Designing a Minibinder for Archaeal NusA

An arginine projects from a helix of our target, with lysines close by and small hydrophobic patches farther along the surface. It belongs to the probable transcription termination protein NusA from Archaea, and the sequence we use may cover just one domain.

Target sequence: MGEIVLSNETVQCINLASKYSGAAIRDCIIEDDRIVFIVEKGQLGIAIGSKAKNLQRLRSLFKKAVKFVEFDEDKTRFVQNLCKPYEVKKITFEGNDGADIVRIEVNPRDKSKLIGKSGRNINMIRKMAQRHHLIKDVQII

Our minibinder has 65 residues and meets this surface with two helices.

Starting binder sequence: QSVEDMSPEEKEVFKKVANRILDRMLDIYDDILKALGPGGDKEIKDNIGYLMNDVMETKFEVDRL

Folding the sequences together gives this model.
Amino acid sequence: MGEIVLSNETVQCINLASKYSGAAIRDCIIEDDRIVFIVEKGQLGIAIGSKAKNLQRLRSLFKKAVKFVEFDEDKTRFVQNLCKPYEVKKITFEGNDGADIVRIEVNPRDKSKLIGKSGRNINMIRKMAQRHHLIKDVQII
Amino acid sequence: QSVEDMSPEEKEVFKKVANRILDRMLDIYDDILKALGPGGDKEIKDNIGYLMNDVMETKFEVDRL
């Protein structure tokens, strides 16, 4: 496993999101049209704000869509959070030697939404699952 | 009629109507959160939060039309 280096841009985005939302931000992924922030457990409501005011403010600041996802130390719950609001019918972990492949069964009608345009959303789910848990891949079935 | 076939004027009307509806959805979700209060079920409150994420992402896509 190579060394993971957080960019200065990532750190600056985390600091701004924390400042304007009041939530403790653990991580973010910066995409072309979206920034996804991982907030500490229990802080999703703080991050979003009344009437989504914090999401609206940060969208204006970053000129990108903003999404908050709640961290969880339980890997099953964290993967579920990454998939929300879509229901995960079943999660299985198939691992060898220290890292799991996660298979996620969802309603077929939700599958395209979880994959996202050009795989954007499944790529976000994979990256966050890998960065925060011992997961090497995520597959939607 | 797809959005890509719309005139600029039709797009502006669509954006205004869509944003008005999406803002009403945010108000409804916020009212649910207020009704649940500080002692409300965490899972329900979280699910509402994730729905608000989706509304805001949709508003961003609508605004880009």

The structures and outcomes here are all computed, so each change in binding is a prediction rather than a measurement. Every variant makes one edit to the current lead, the best binder so far, which at first is the starting design.

Problem. Binder Met56, on the second helix, rests against target Ala52, Leu55 and Gln56. Is Met56Tyr a gain, a loss or neutral for predicted binding?

Solution. A large loss. The model no longer places the binder with confidence, so we have no new contacts to read. A rigid aromatic ring is probably too bulky this close to the target helix.

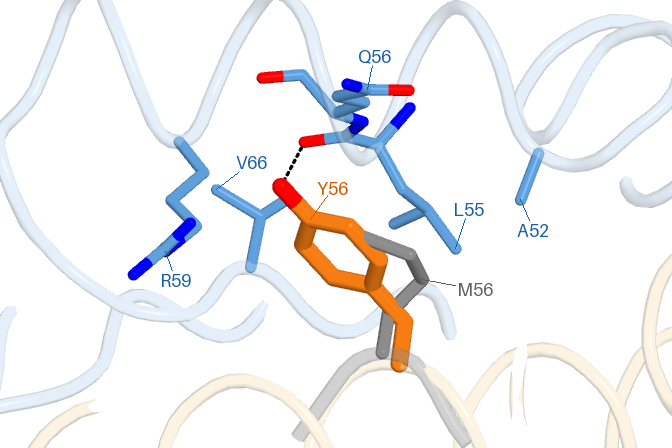
Met56Tyr, with the old side chain gray, the new one orange, and target residues including Ala52, Leu55 and Gln56 blue. Each close-up shows one of several predicted models, with close polar atoms joined by dashes; the text follows the consensus of the predictions, so the two can differ.

Problem. Near the end of the second helix, binder Asp63 lies against target Arg59 and forms a salt bridge with it. Is Asp63Glu enhancing, neutral or detrimental to computed affinity?

Solution. Detrimental. Glutamate keeps the salt bridge but gives up the packing. The charge is unchanged, so the extra methylene may simply spoil the fit.

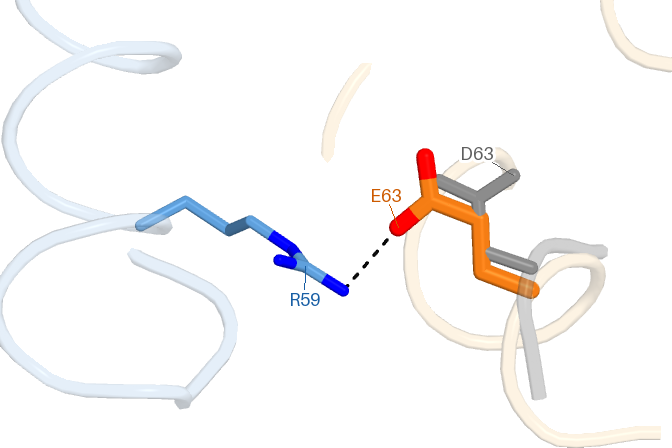
Asp63Glu beside target Arg59.

Problem. Binder Tyr50, on the second helix, touches target Leu44, Val69, Lys84 and Pro85 and hydrogen bonds to the backbone of Glu70. Is Tyr50Ile predicted to bind more tightly or more loosely than the current lead?

Solution. Far more loosely, and no reliable bound arrangement emerges. Isoleucine is shorter and has neither ring nor hydroxyl, so it presumably cannot span this patch and anchor to its backbone.

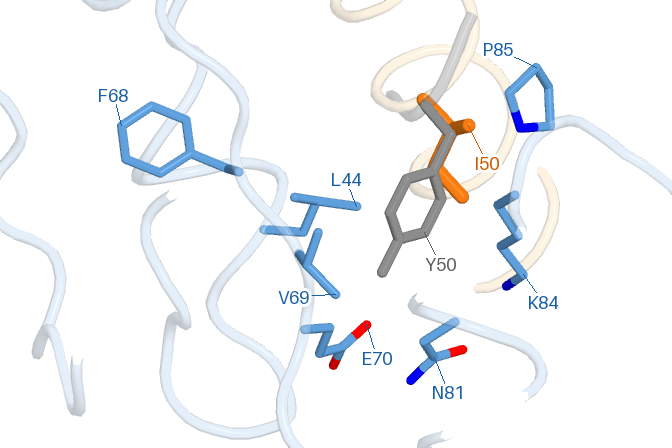
Tyr50Ile among target Leu44, Val69, Glu70, Lys84 and Pro85.

Problem. On the first helix, binder Asp30 hydrogen bonds to target Ser50 and to the backbone of Lys51, a residue it also leans on. Should we expect Asp30Tyr to leave binding intact or change it?

Solution. Predicted binding changes greatly for the worse, and the binder's placement becomes uncertain. A small carboxylate is good at accepting hydrogen bonds from a loop, a job that a bulky phenol probably cannot do here.

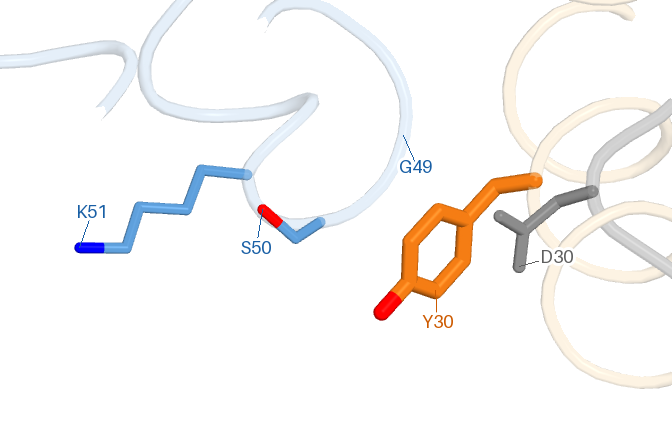
Asp30Tyr beside target Gly49, Ser50 and Lys51.

Problem. Binder Leu51, on the second helix, touches target Pro85. How would you label Leu51Ala for modelled binding: gain, loss or neutral?

Solution. About neutral, so leucine stays. Alanine makes no lasting target contact, and binder Tyr50 trades target Pro85 for Asn81. The leucine contact apparently contributes little.

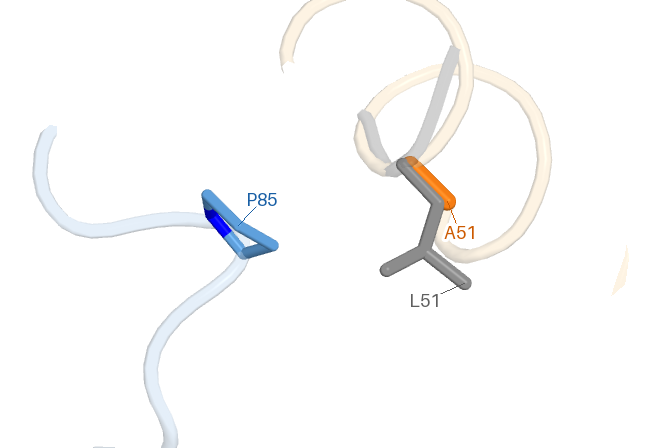
Leu51Ala near target Pro85.

Problem. Late in the second helix, binder Phe60 sits among target Asp33, Arg59, Lys63, Lys64 and Ala65. How would you classify the effect of Phe60Arg on predicted affinity?

Solution. Strongly detrimental, with no trustworthy model of the complex. A ring can lie along the hydrocarbon stems of lysine and arginine, whereas another positive charge is likely repelled by their tips.

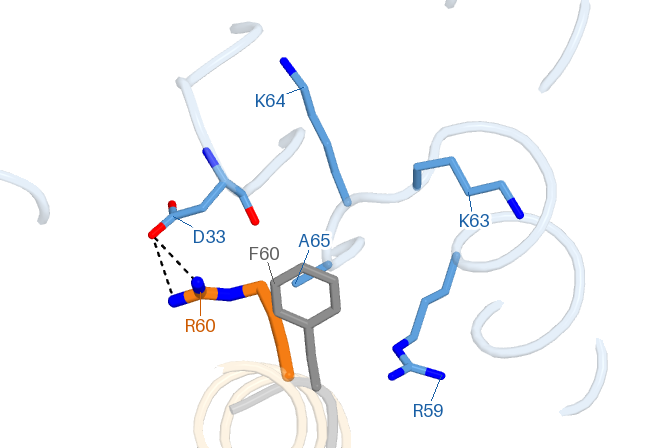
Phe60Arg among target Asp33, Arg59, Lys63, Lys64 and Ala65.

Problem. Binder Leu26, on the first helix, contacts target Ala52. Relative to the current lead, is Leu26Met modelled as a tighter or a looser binder?

Solution. Looser. Methionine still reaches Ala52, and binder Glu57 picks up target Ala65. However, binder Asp30 loses its hydrogen bond to target Ser50, while binder Met52 and Asp63 lose their packing against target Ile48 and Arg59, respectively. The edit may shift how the whole binder sits.

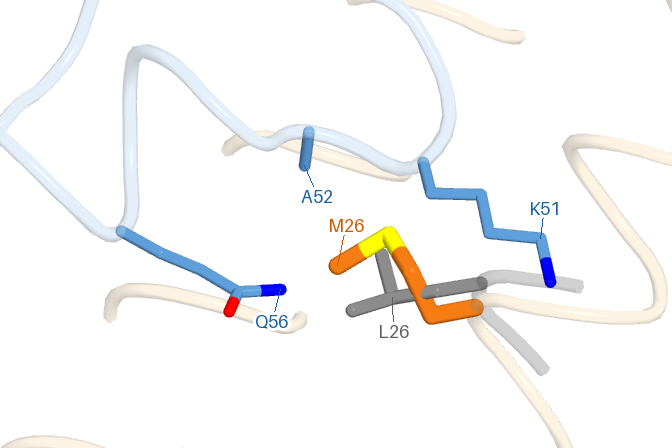
Leu26Met near target Lys51, Ala52 and Gln56.

Problem. Binder Asn47, on the second helix, hydrogen bonds to target Lys84. Does Asn47Glu leave predicted binding intact or change it?

Solution. It changes it for the better, and this variant becomes the current lead. Glutamate lies against Lys84 and forms a salt bridge with it. Binder Glu43 loses its own bridge to that lysine, and binder Leu51 eases off target Pro85. Position 47 may be the better place from which to offer the lysine a negative charge.

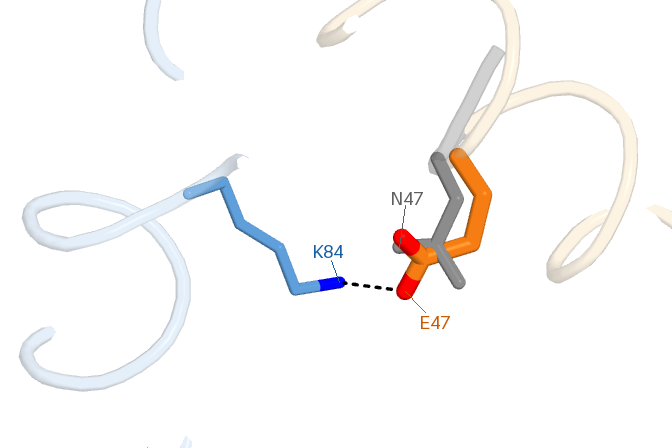
Asn47Glu beside target Lys84.

Problem. With Glu47 in place, binder Asp63 still packs and pairs with target Arg59. In this background, is Asp63Glu a predicted gain, a loss or neutral?

Solution. A loss again. The salt bridge survives without the packing, and binder Arg64 also stops resting against target Asp33. The same result in two backgrounds suggests that the shorter acid fits better.

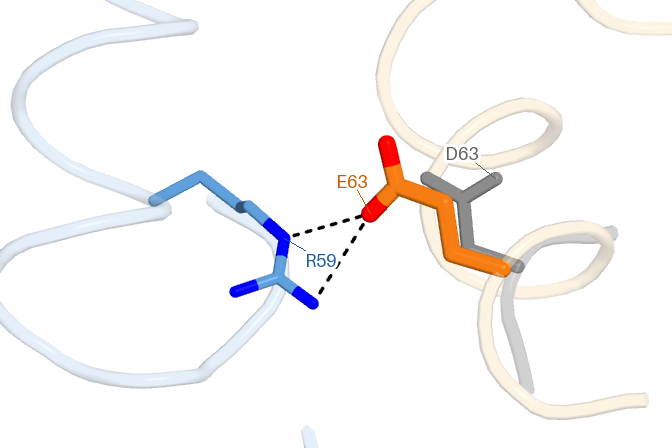
Asp63Glu with target Arg59.

Problem. In the current lead, binder Phe60 lies against target Arg59, Lys64 and Ala65. Is Phe60Glu enhancing, neutral or detrimental to modelled affinity?

Solution. Detrimental. Glutamate touches the same residues and adds a salt bridge to Arg59. Its charge suits the neighborhood, but apparently does not make up for losing the broad nonpolar face of the ring.

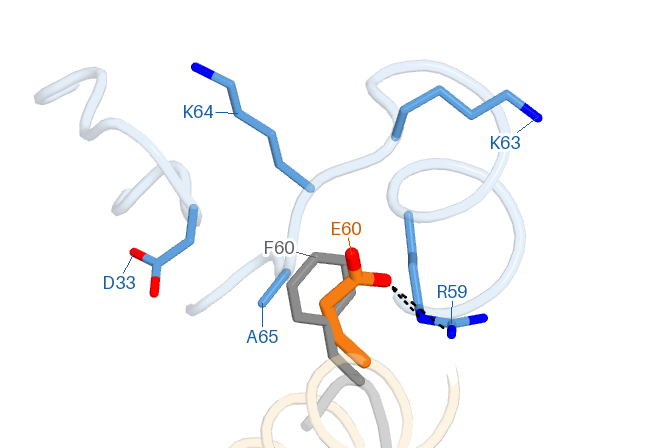
Phe60Glu among target Arg59, Lys64 and Ala65.

Problem. Binder Asp54, on the second helix, sits against target Pro85. Is Asp54Phe predicted to be a tighter or a looser binder than the current lead?

Solution. Tighter, and we carry Phe54 forward with Glu47. The partner is still Pro85, so the gain probably lies in the quality of the contact. An aromatic face stacks well on proline, whose nonpolar ring offers little to a carboxylate.

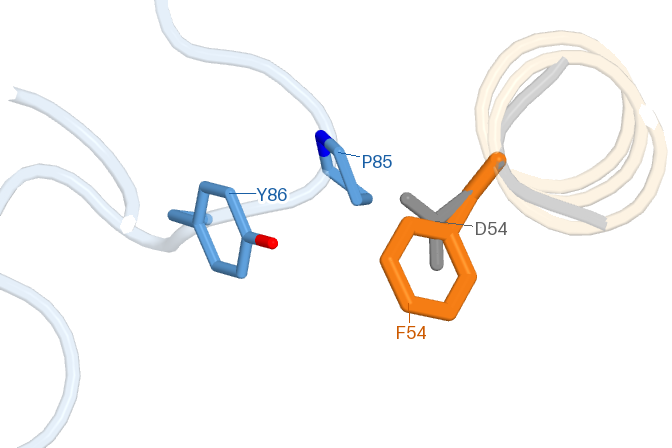
Asp54Phe beside target Pro85 and Tyr86.

Problem. Binder Asp46, on the second helix, touches target Leu44 and sits near the like charge of target Glu70. Should we expect Asp46Phe to preserve binding or alter it?

Solution. The prediction is much worse. The ring contacts target Leu44, Glu70 and Asn81, but binder Lys42 loses its salt bridge to Glu70. Crowding a carboxylate with a nonpolar group while taking away its partner likely costs more than removing the repulsion saves.

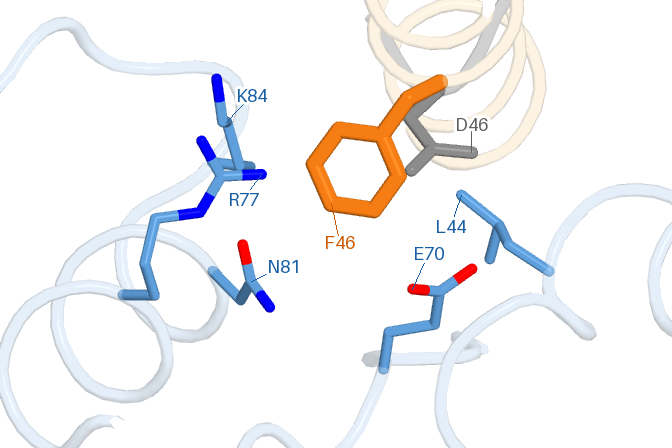
Asp46Phe among target Leu44, Glu70 and Asn81.

Problem. Binder Met56 still rests against target Ala52, Leu55 and Gln56. Which label fits Met56Asp for computed binding: gain, loss or neutral?

Solution. Gain, and Asp56 joins the current lead. It keeps Leu55 and forms a salt bridge with target Arg59. Binder Asn53 now touches target Leu55 and hydrogen bonds to the backbone of Val66. In exchange, binder Asp30 loses its bond to target Ser50, binder Glu57 its bridge to target Arg34, and binder Asp63 its packing against Arg59. Unlike tyrosine, a short acid may let the helix settle closer while pairing with the arginine.

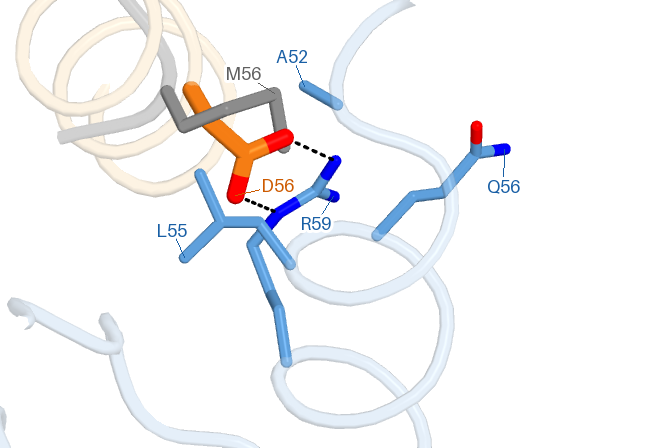
Met56Asp near target Ala52, Leu55, Gln56 and Arg59.

Problem. Binder Phe60 now contacts target Arg59, Lys63, Lys64 and Ala65. With Asp56 one turn away on the binder, how would you classify the predicted effect of Phe60Arg on affinity?

Solution. Strongly detrimental once more. Arginine touches Arg59, Lys64 and Ala65 and engages target Asp33 through packing, a salt bridge and a backbone hydrogen bond. Binder Asp30 even regains target Ser50. Yet binder Asn53 loses target Leu55 and Val66, and binder Glu57 loses target Lys67. A positive charge in this basic patch probably unsettles the helix.

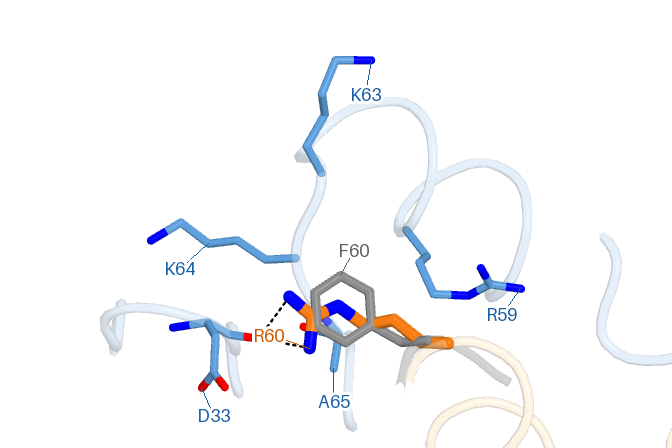
Phe60Arg with target Asp33, Arg59, Lys64 and Ala65.

Problem. On the first helix, binder Asp27 forms a salt bridge with target Lys51. Is Asp27Glu a tighter or a looser binder in the model?

Solution. Neither; predicted affinity roughly matches the current lead, which keeps Asp27. Glutamate finds no persistent partner, suggesting that the original bridge is worth little, as is common when water competes for both charges.

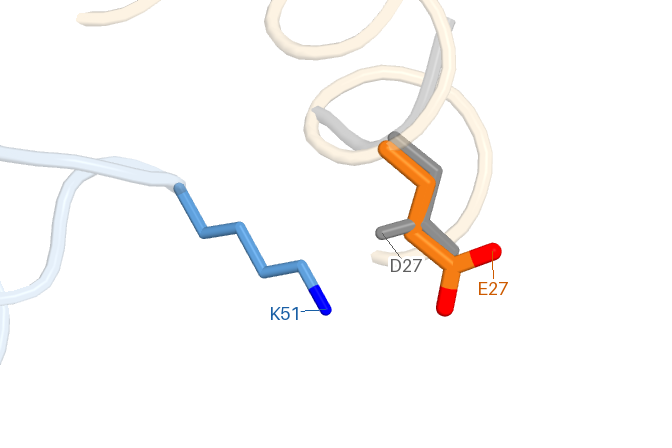
Asp27Glu near target Lys51.

Problem. Binder Phe54 lies on target Pro85. Does Phe54Asp, which restores the starting residue, leave computed binding intact or change it?

Solution. It changes it for the worse. Aspartate still touches Pro85, as binder Tyr50 and Leu51 now do, and Tyr50 trades target Asn81 for Val69. Binder Asn53 loses target Leu55 and Val66. The swap favors phenylalanine in both directions, supporting the idea that a ring suits this proline.

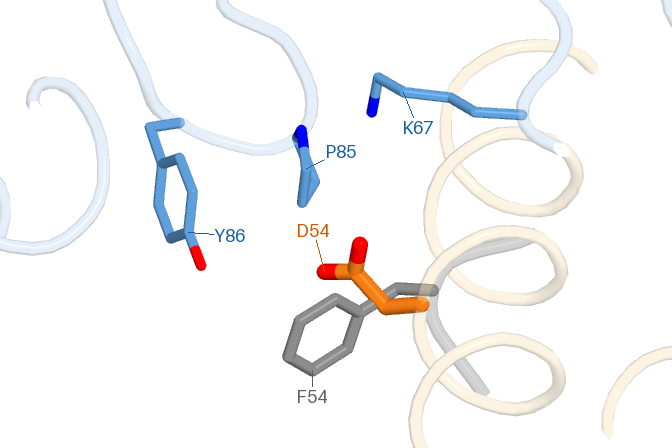
Phe54Asp near target Lys67, Pro85 and Tyr86.

Problem. Binder Met52, on the second helix, nestles against target Ile48, Lys51 and Ala52. Is Met52Trp a gain, a loss or neutral for predicted binding?

Solution. A loss. Tryptophan keeps Ile48 and Lys51 but touches target Ser50 instead of Ala52. Binder Leu26 moves from target Ala52 to Lys51, and binder Asp30 loses its bond to that lysine's backbone. Farther off, binder Glu47 gains packing against target Lys84, while binder Tyr50 leaves target Asn81. The large indole seems to disturb the fit around the target loop.

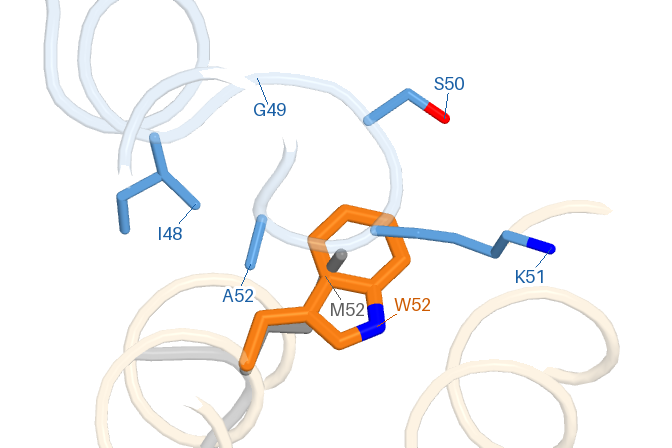
Met52Trp among target Ile48, Ser50, Lys51 and Ala52.

Problem. Binder Leu51 now only grazes target Pro85. Is Leu51Asn enhancing, neutral or detrimental to computed affinity?

Solution. Essentially neutral, and the current lead stands. Asparagine brushes Pro85 just as lightly. As with alanine, the side chain here appears to matter little.

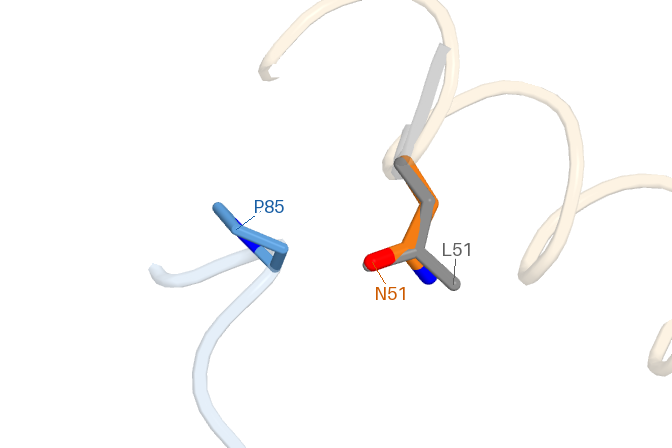
Leu51Asn near target Pro85.

The best design overall carries Asn47Glu, Asp54Phe and Met56Asp. It is predicted to bind far better than the starting design, and its interface is modelled with confidence.

Final binder sequence: QSVEDMSPEEKEVFKKVANRILDRMLDIYDDILKALGPGGDKEIKDEIGYLMNFVDETKFEVDRL

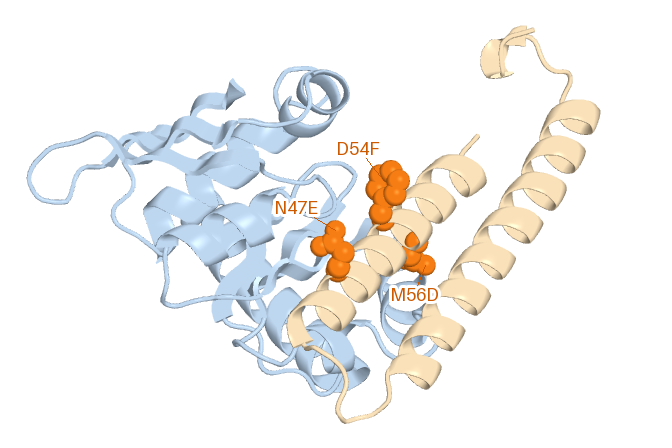
The whole final complex, with the target pale blue, the binder pale orange, and the altered binder side chains Glu47, Phe54 and Asp56 as orange spheres.

So what does this target want from a binder? The predictions favor a helix that presents aromatic rings alongside well-placed acids. Binder Tyr50 covers target Leu44 and bonds to the backbone of Glu70, binder Phe54 lies on target Pro85, and binder Phe60 rests among target Arg59, Lys63, Lys64 and Ala65. Among the binder's acids, glutamate is favored at 47 for target Lys84, and aspartate at 56 and 63 for target Arg59.

Around the target loop at Lys51 and Ala52, the predictions favor keeping the binder's small hydrogen bond acceptor Asp30 and its medium-sized hydrophobic residues Leu26 and Met52. Binder Asn53 also bonds to the target backbone, though no variant tests it directly, while binder positions 27 and 51 tolerate the edits tried.

The predictions disfavor bulky rings at binder positions 30, 46, 52 and 56, a longer acid at 63, and giving up the ring at 50 or 60, where a positive charge at 60 is especially costly.